The target was thiosulfate sulfurtransferase GlpE from Peptostreptococcaceae.

Target sequence: MLIMNVNILNSRKISEMVKNNEFKLIIDLREEELYLVGHLPEAVNIPTGEINDNLEHIRSITNEGILLYCANGNQSVTVGKVLLLDGFNNIYSLANGIKNYKYELYK

Starting nanobody, numbered sequentially along the chain: EVQLVESGGGLVQPGRSLTLSCAASGFTVSGTLMGWYRQAPGKQRELVAAILFSSTQYADSVKGRFTISRDNAKNSIYLQMNSLRPEDTALYYCAAEVDIYKNFNYWGQGTQVTVSS

All structures here were modeled, and every effect on binding is a prediction rather than a measurement.

The first step was L52D, at a CDR2 leucine that lay against the target's K81, V82 and L85. The predicted binding outcome, with the starting design as the baseline, was a loss. The variant could not be placed reliably on the target, and leucine stayed. Aspartate might have paired with K81, but a charge beside two hydrophobic side chains probably cost more than it returned.

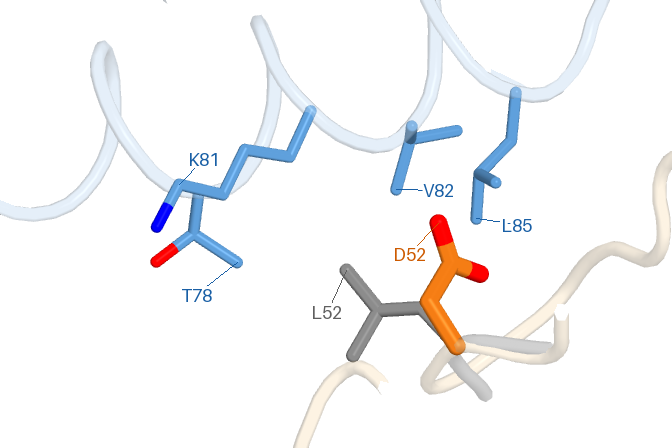
L52D laid onto the earlier pose, with the old side chain gray, the new one orange, and target T78, K81, V82 and L85 blue. Only one of the repeated predictions is pictured each time, with dashes for its possible hydrogen bonds; the text goes by what most predictions agree on, which may be fewer bonds.

The next step, L52V + I100W, changed the same leucine along with CDR3's I100, which touched target V77 and hydrogen-bonded through its backbone to target K81. The prediction: a worse binder. No dependable binding geometry emerged, and both mutations were dropped. Valine may have been too short or tryptophan too bulky, but the pair left these possibilities unresolved.

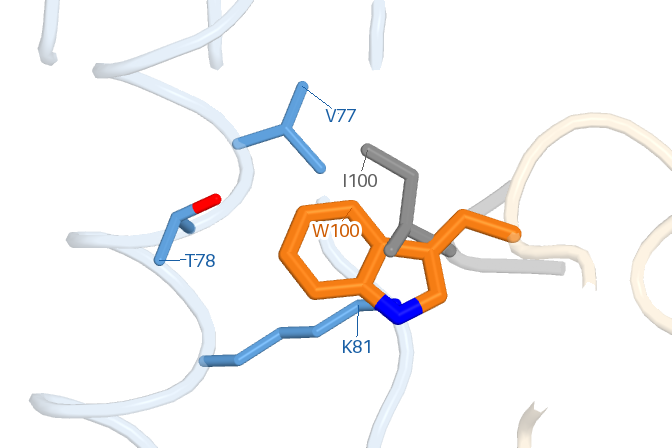
I100W laid onto the earlier pose, beside target V77, T78 and K81.

In T56Y + Y101H, the original threonine only grazed target L85 and D86, while Y101 rested on target I8 and hydrogen-bonded to N74. Should the binder carry both mutations, its affinity was expected to rise, so this variant became the baseline. H101 kept the bond to N74 and met target V77 in place of I8, whereas Y56 merely brushed L85. The smaller polar ring may have suited its site better, although neither mutation was tested alone.

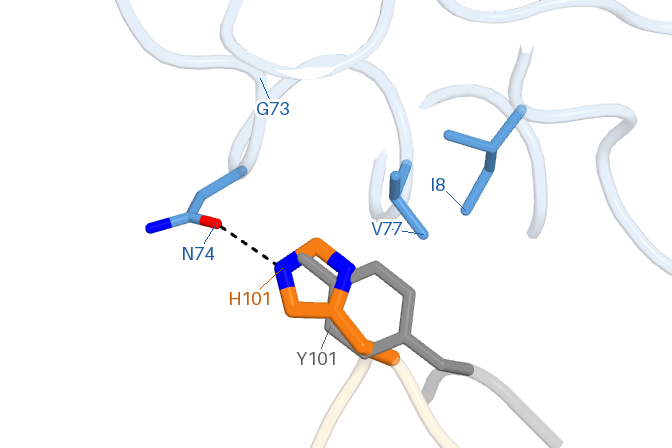
Y101H with target I8, G73, N74 and V77.

L33F altered a CDR1 leucine that, in this baseline, scarcely reached target K81 and L85. With L33F in place, the modeled binder appeared to outbind the baseline, and the mutation was kept. Phenylalanine settled against target M4, K81 and L85, and the binder's L47 and Q57 also gained contact with M4. The larger ring probably filled space that leucine had left open, joining these residues into a continuous hydrophobic patch.

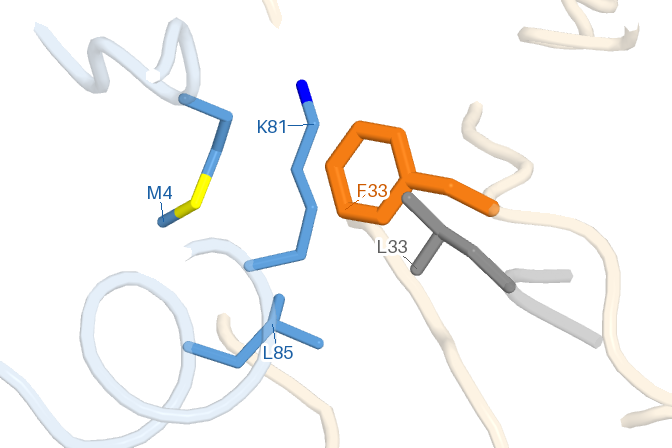
L33F with target M4, K81 and L85.

A50I + Y58L changed two CDR2 residues in light contact with the target, A50 with L85 and Y58 with L2. Predicted affinity worsened greatly, and the pair was discarded. The model offered no trustworthy arrangement of the complex. Isoleucine may have crowded the space around alanine, or the tyrosine ring may have supported the binder's own structure.

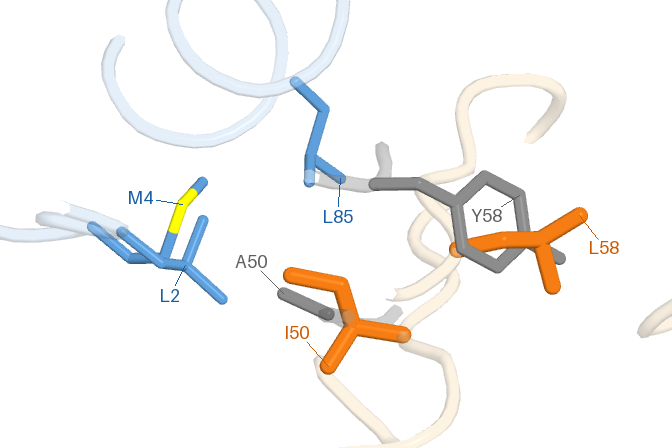
A50I + Y58L with target L2, M4 and L85.

I100D put an acid in place of the isoleucine resting on target V77. This variant showed a large loss in computed affinity and was set aside. Its position on the target was uncertain. A likely explanation is that aspartate gave up a nonpolar contact and would have had to shed bound water to approach the valine.

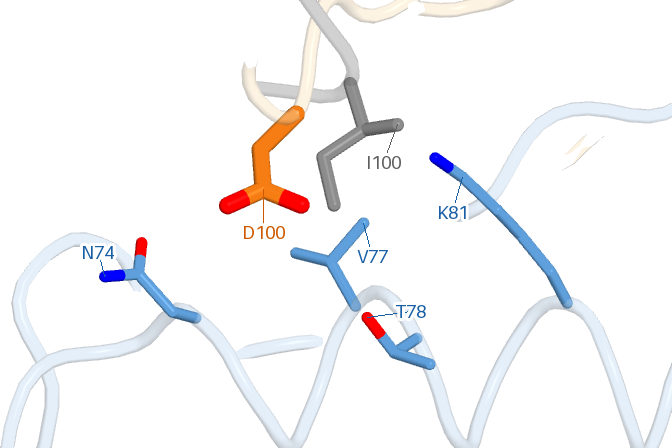
I100D with target N74, V77, T78 and K81.

I51M + S55K involved two CDR2 residues near target L85, which I51 skimmed and S55 contacted more fully. The predicted outcome, compared with the baseline, was a gain, and both mutations were carried forward. M51 remained peripheral, but K55 lay along target V82 and L85 and formed a salt bridge with D86. Lysine can cover hydrophobic surface with its carbon chain while its charged tip reaches an acid. That makes it a plausible source of the gain, though a contribution from methionine cannot be excluded.

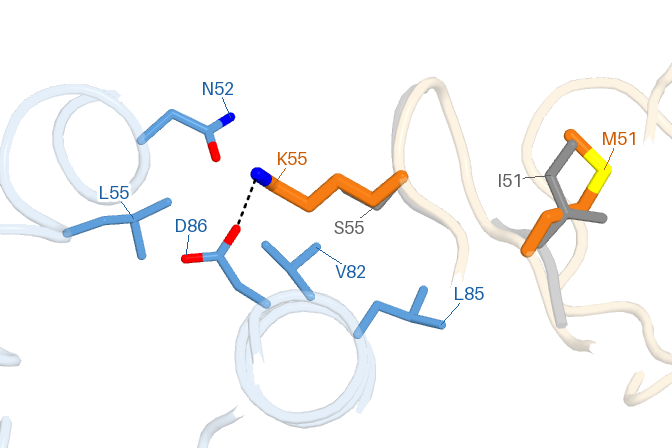
I51M + S55K with target N52, L55, V82, L85 and D86.

Y58L + E97W replaced the tyrosine at the edge of target L2 and the CDR3 glutamate that formed a salt bridge with target K81. The computed result: a much worse binder. It had no well-defined placement and was not kept. Tryptophan cannot supply the negative charge that paired with K81, but Y58L had appeared in another heavy loss, so either mutation could have been responsible.

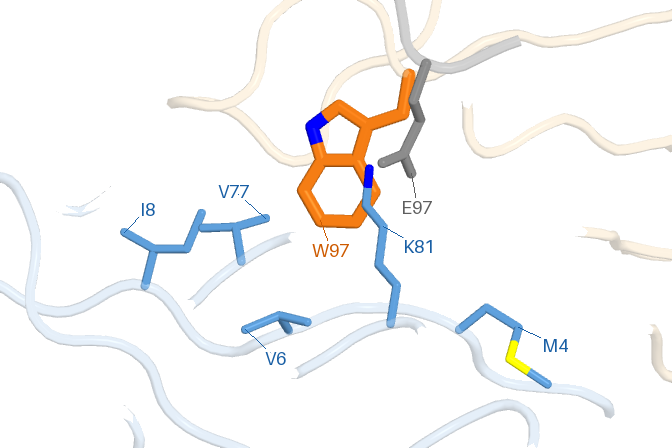
E97W with target M4, V6, I8, V77 and K81.

F33Y + H101F modified the ring seated on target M4, K81 and L85 and the histidine bonded to target N74. Were the binder to carry this pair, its affinity was predicted to fall sharply, so the baseline stood. The new contacts could not be established. Tyrosine may have pushed a hydroxyl into nonpolar surroundings, while the phenylalanine side chain lacked the hydrogen-bonding group that both tyrosine and histidine had offered at 101.

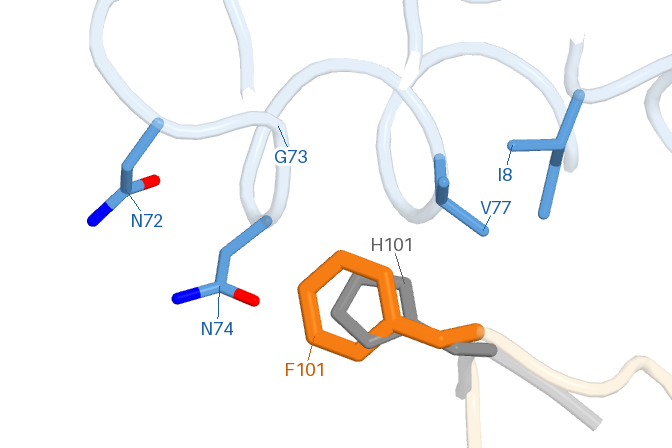
H101F with target I8, N72, G73, N74 and V77.

K55I + Q57N changed the lysine that spanned target V82, L85 and D86, and the glutamine lying against target L2, M4 and L85. With these mutations in place, the binder was predicted to underperform the baseline by a wide margin, and they were rejected. No convincing complex was obtained. Isoleucine could not preserve the salt bridge, and asparagine, one methylene shorter than glutamine, may have fallen short of its partners.

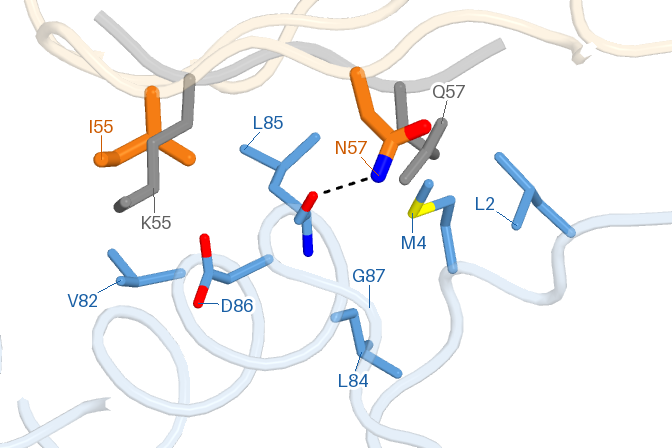
K55I + Q57N with target L2, M4, V82, L84, L85, D86 and G87.

Next came I100P, at an isoleucine that by now touched both N74 and V77 of the target. Modeled affinity worsened, and isoleucine was retained. Proline made only glancing contact with target I8, V77 and T78, although the binder's N103 gained a hydrogen bond to target K81. That bond apparently did not make up for looser packing, or for the restriction proline places on a loop's backbone.

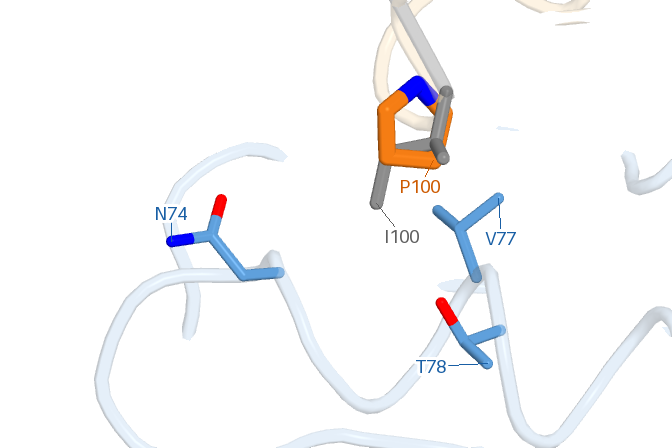
I100P with target N74, V77 and T78.

Q57L placed a hydrophobic side chain where glutamine met target L2, M4 and L85. The variant registered a large loss in predicted affinity and was dropped. Leucine touched the same residues, while the binder's F53 lost contact with target V82. These contacts do not readily explain so large an effect. Glutamine's amide may have helped hold CDR2 in shape, and nonpolar neighbors alone were a poor guide to this position.

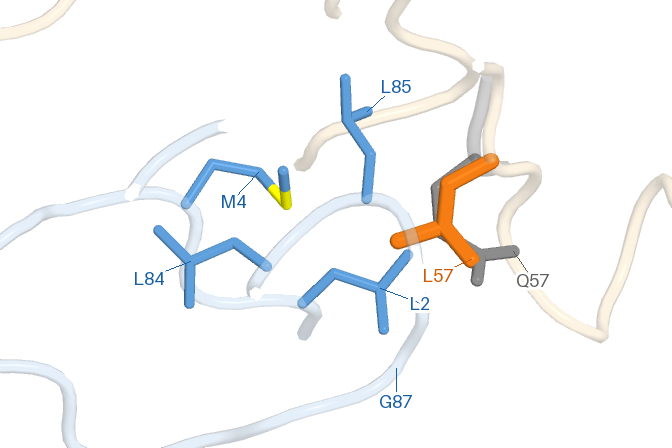
Q57L with target L2, M4, L84, L85 and G87.

I100M + N103T altered two CDR3 contacts, that of I100 with target N74 and V77 and that of N103 with target N5. Relative to the baseline, the predicted binding outcome was a heavy loss, and neither mutation was adopted. The binder's orientation was left unresolved. Flexible methionine may have fitted less snugly than branched isoleucine, or threonine may have lacked the reach of asparagine's amide.

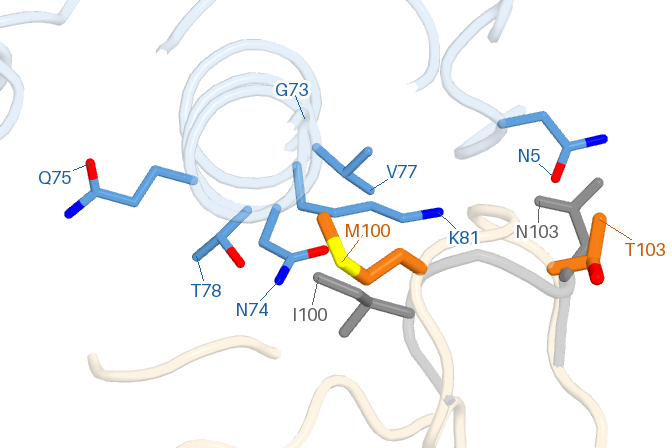
I100M + N103T laid onto the earlier pose, with target N5, G73, N74, Q75, V77, T78 and K81.

F53Y + Y56A changed a CDR2 ring that covered target T78 and V82 and another that only brushed target L85. The prediction: essentially no change in binding, so the baseline was kept. Y53 covered the same residues, and A56 remained marginal. Unless opposing effects canceled, position 53 had room for a hydroxyl and position 56 had little need of a large side chain.

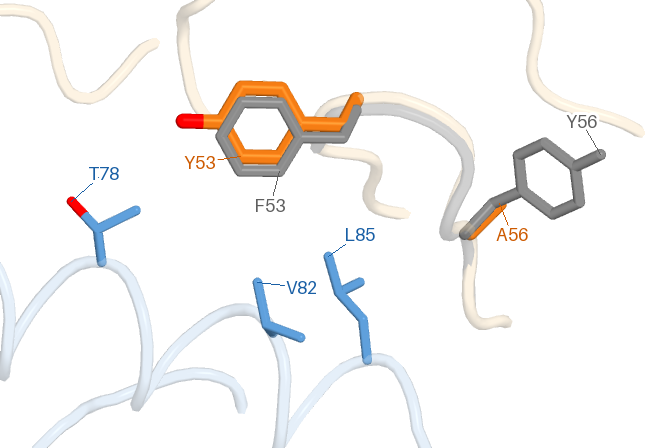
F53Y + Y56A with target T78, V82 and L85.

A59K + N103I replaced a CDR2 alanine in faint contact with target L2 and the asparagine resting against target N5. Should the binder carry both, its affinity was expected to fall steeply, and the pair was abandoned. Modeling gave no reliable view of the interface. Both variants lacking N103 had now fared badly, which suggested a role for its amide, but each also carried a second mutation.

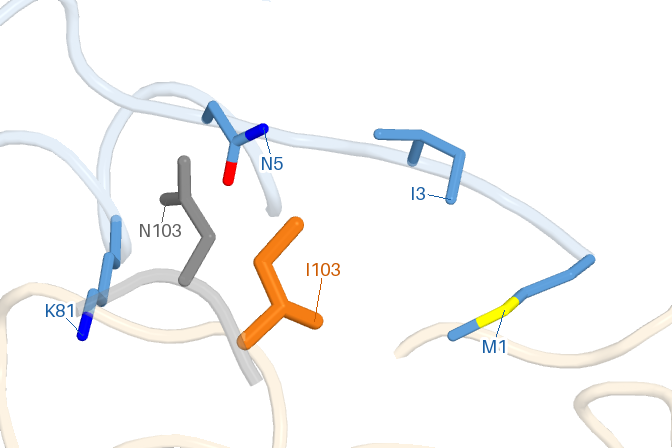
N103I with target M1, I3, N5 and K81.

F33I + Y56R exchanged the phenylalanine against target M4, K81 and L85 and the tyrosine on the fringe of L85. With the pair in place, the modeled binder appeared to fall far short of the baseline, which remained unchanged. No credible docking arrangement was found. Loss of the ring at 33 was the likelier cause, since phenylalanine had already outperformed leucine there, although arginine at 56 was never tested separately.

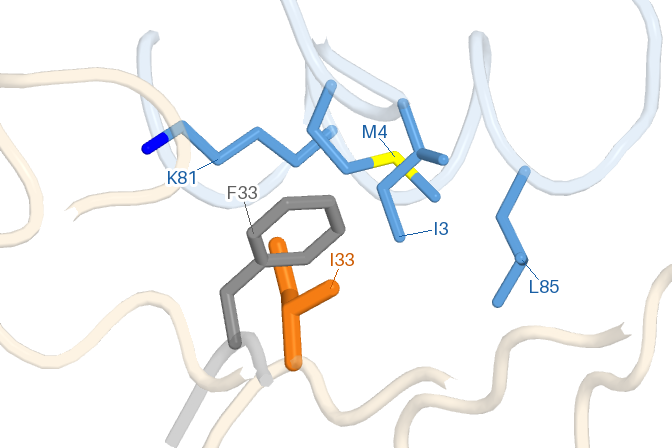
F33I with target I3, M4, K81 and L85.

G31T + Y58H changed a CDR1 glycine with no persistent target contact and the tyrosine that skimmed target L2. Predicted affinity improved, and this variant became the baseline. T31 still made no lasting contact and H58 only grazed L2, but the binder's N103 gained a hydrogen bond to target K81. The mutated residues' own contacts did not explain the gain. An indirect effect is possible, such as threonine steadying a loop that glycine had left flexible.

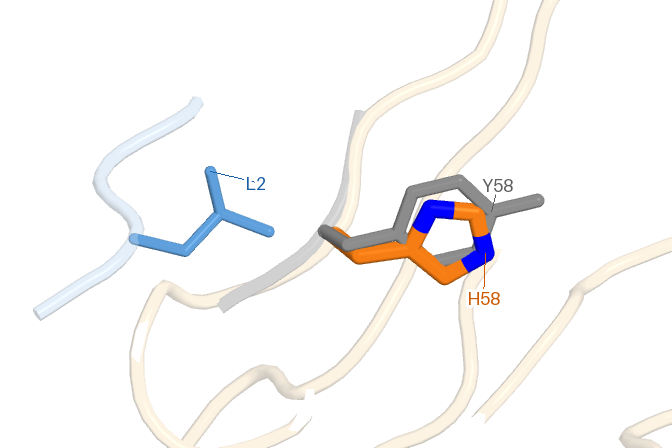
Y58H with target L2.

A50V enlarged an alanine that lightly touched target L2, M4 and L85. This variant showed a large loss in computed affinity, and alanine stayed. Valine pressed against those residues, and the binder's Q57 gained a hydrogen bond to the backbone of L85. However, binder L47 lost M4, Q57 lost L2, and N103 lost its bond to target K81. The added bulk probably acted as a wedge that displaced neighboring contacts, consistent with the earlier loss for the pair containing A50I.

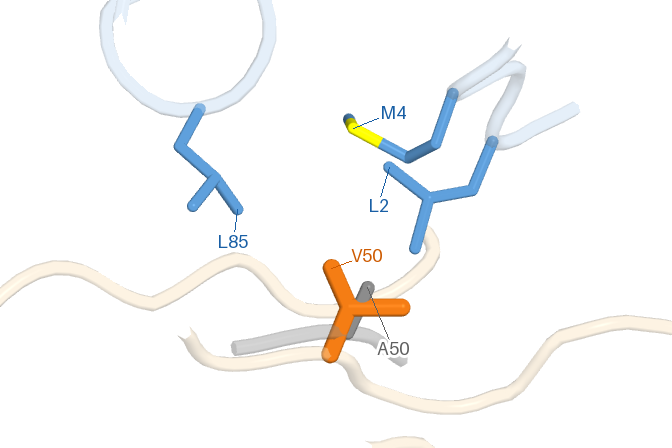
A50V with target L2, M4 and L85.

The best design carried G31T + L33F + I51M + S55K + T56Y + Y58H + Y101H. It was predicted to bind far better than the starting nanobody, and its interface was modeled with confidence.

Final sequence: EVQLVESGGGLVQPGRSLTLSCAASGFTVSTTFMGWYRQAPGKQRELVAAMLFSKYQHADSVKGRFTISRDNAKNSIYLQMNSLRPEDTALYYCAAEVDIHKNFNYWGQGTQVTVSS

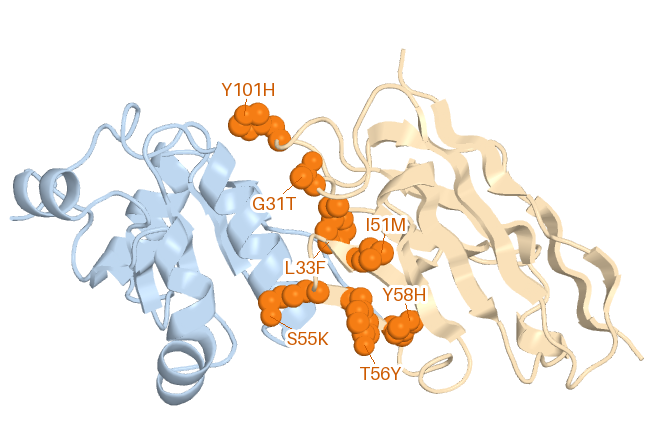
The final complex, with the target pale blue, the binder pale orange, and side chains that differ from the start as orange spheres.

The predictions favor a binder that covers the target's hydrophobic L2, M4 and L85 with phenylalanine at 33, framework leucine at 47 and glutamine at 57, while keeping a small alanine at 50. Along the target helix, they favor leucine at 52 against K81, an aromatic ring at 53 over T78 and V82, and isoleucine at 100 on V77. Polar partners complete the modeled interface, although the evidence for them came from paired mutations: binder K55 pairs with target D86, binder E97 and N103 engage target K81, and binder H101 hydrogen-bonds to target N74.

The predictions most clearly disfavor aspartate at 52 or 100, proline at 100, leucine at 57 and added branched bulk at 50. They support extra hydrophobic volume where it appears to fill a gap, as at 33, provided that the surrounding packing, salt bridges and hydrogen bonds stay intact.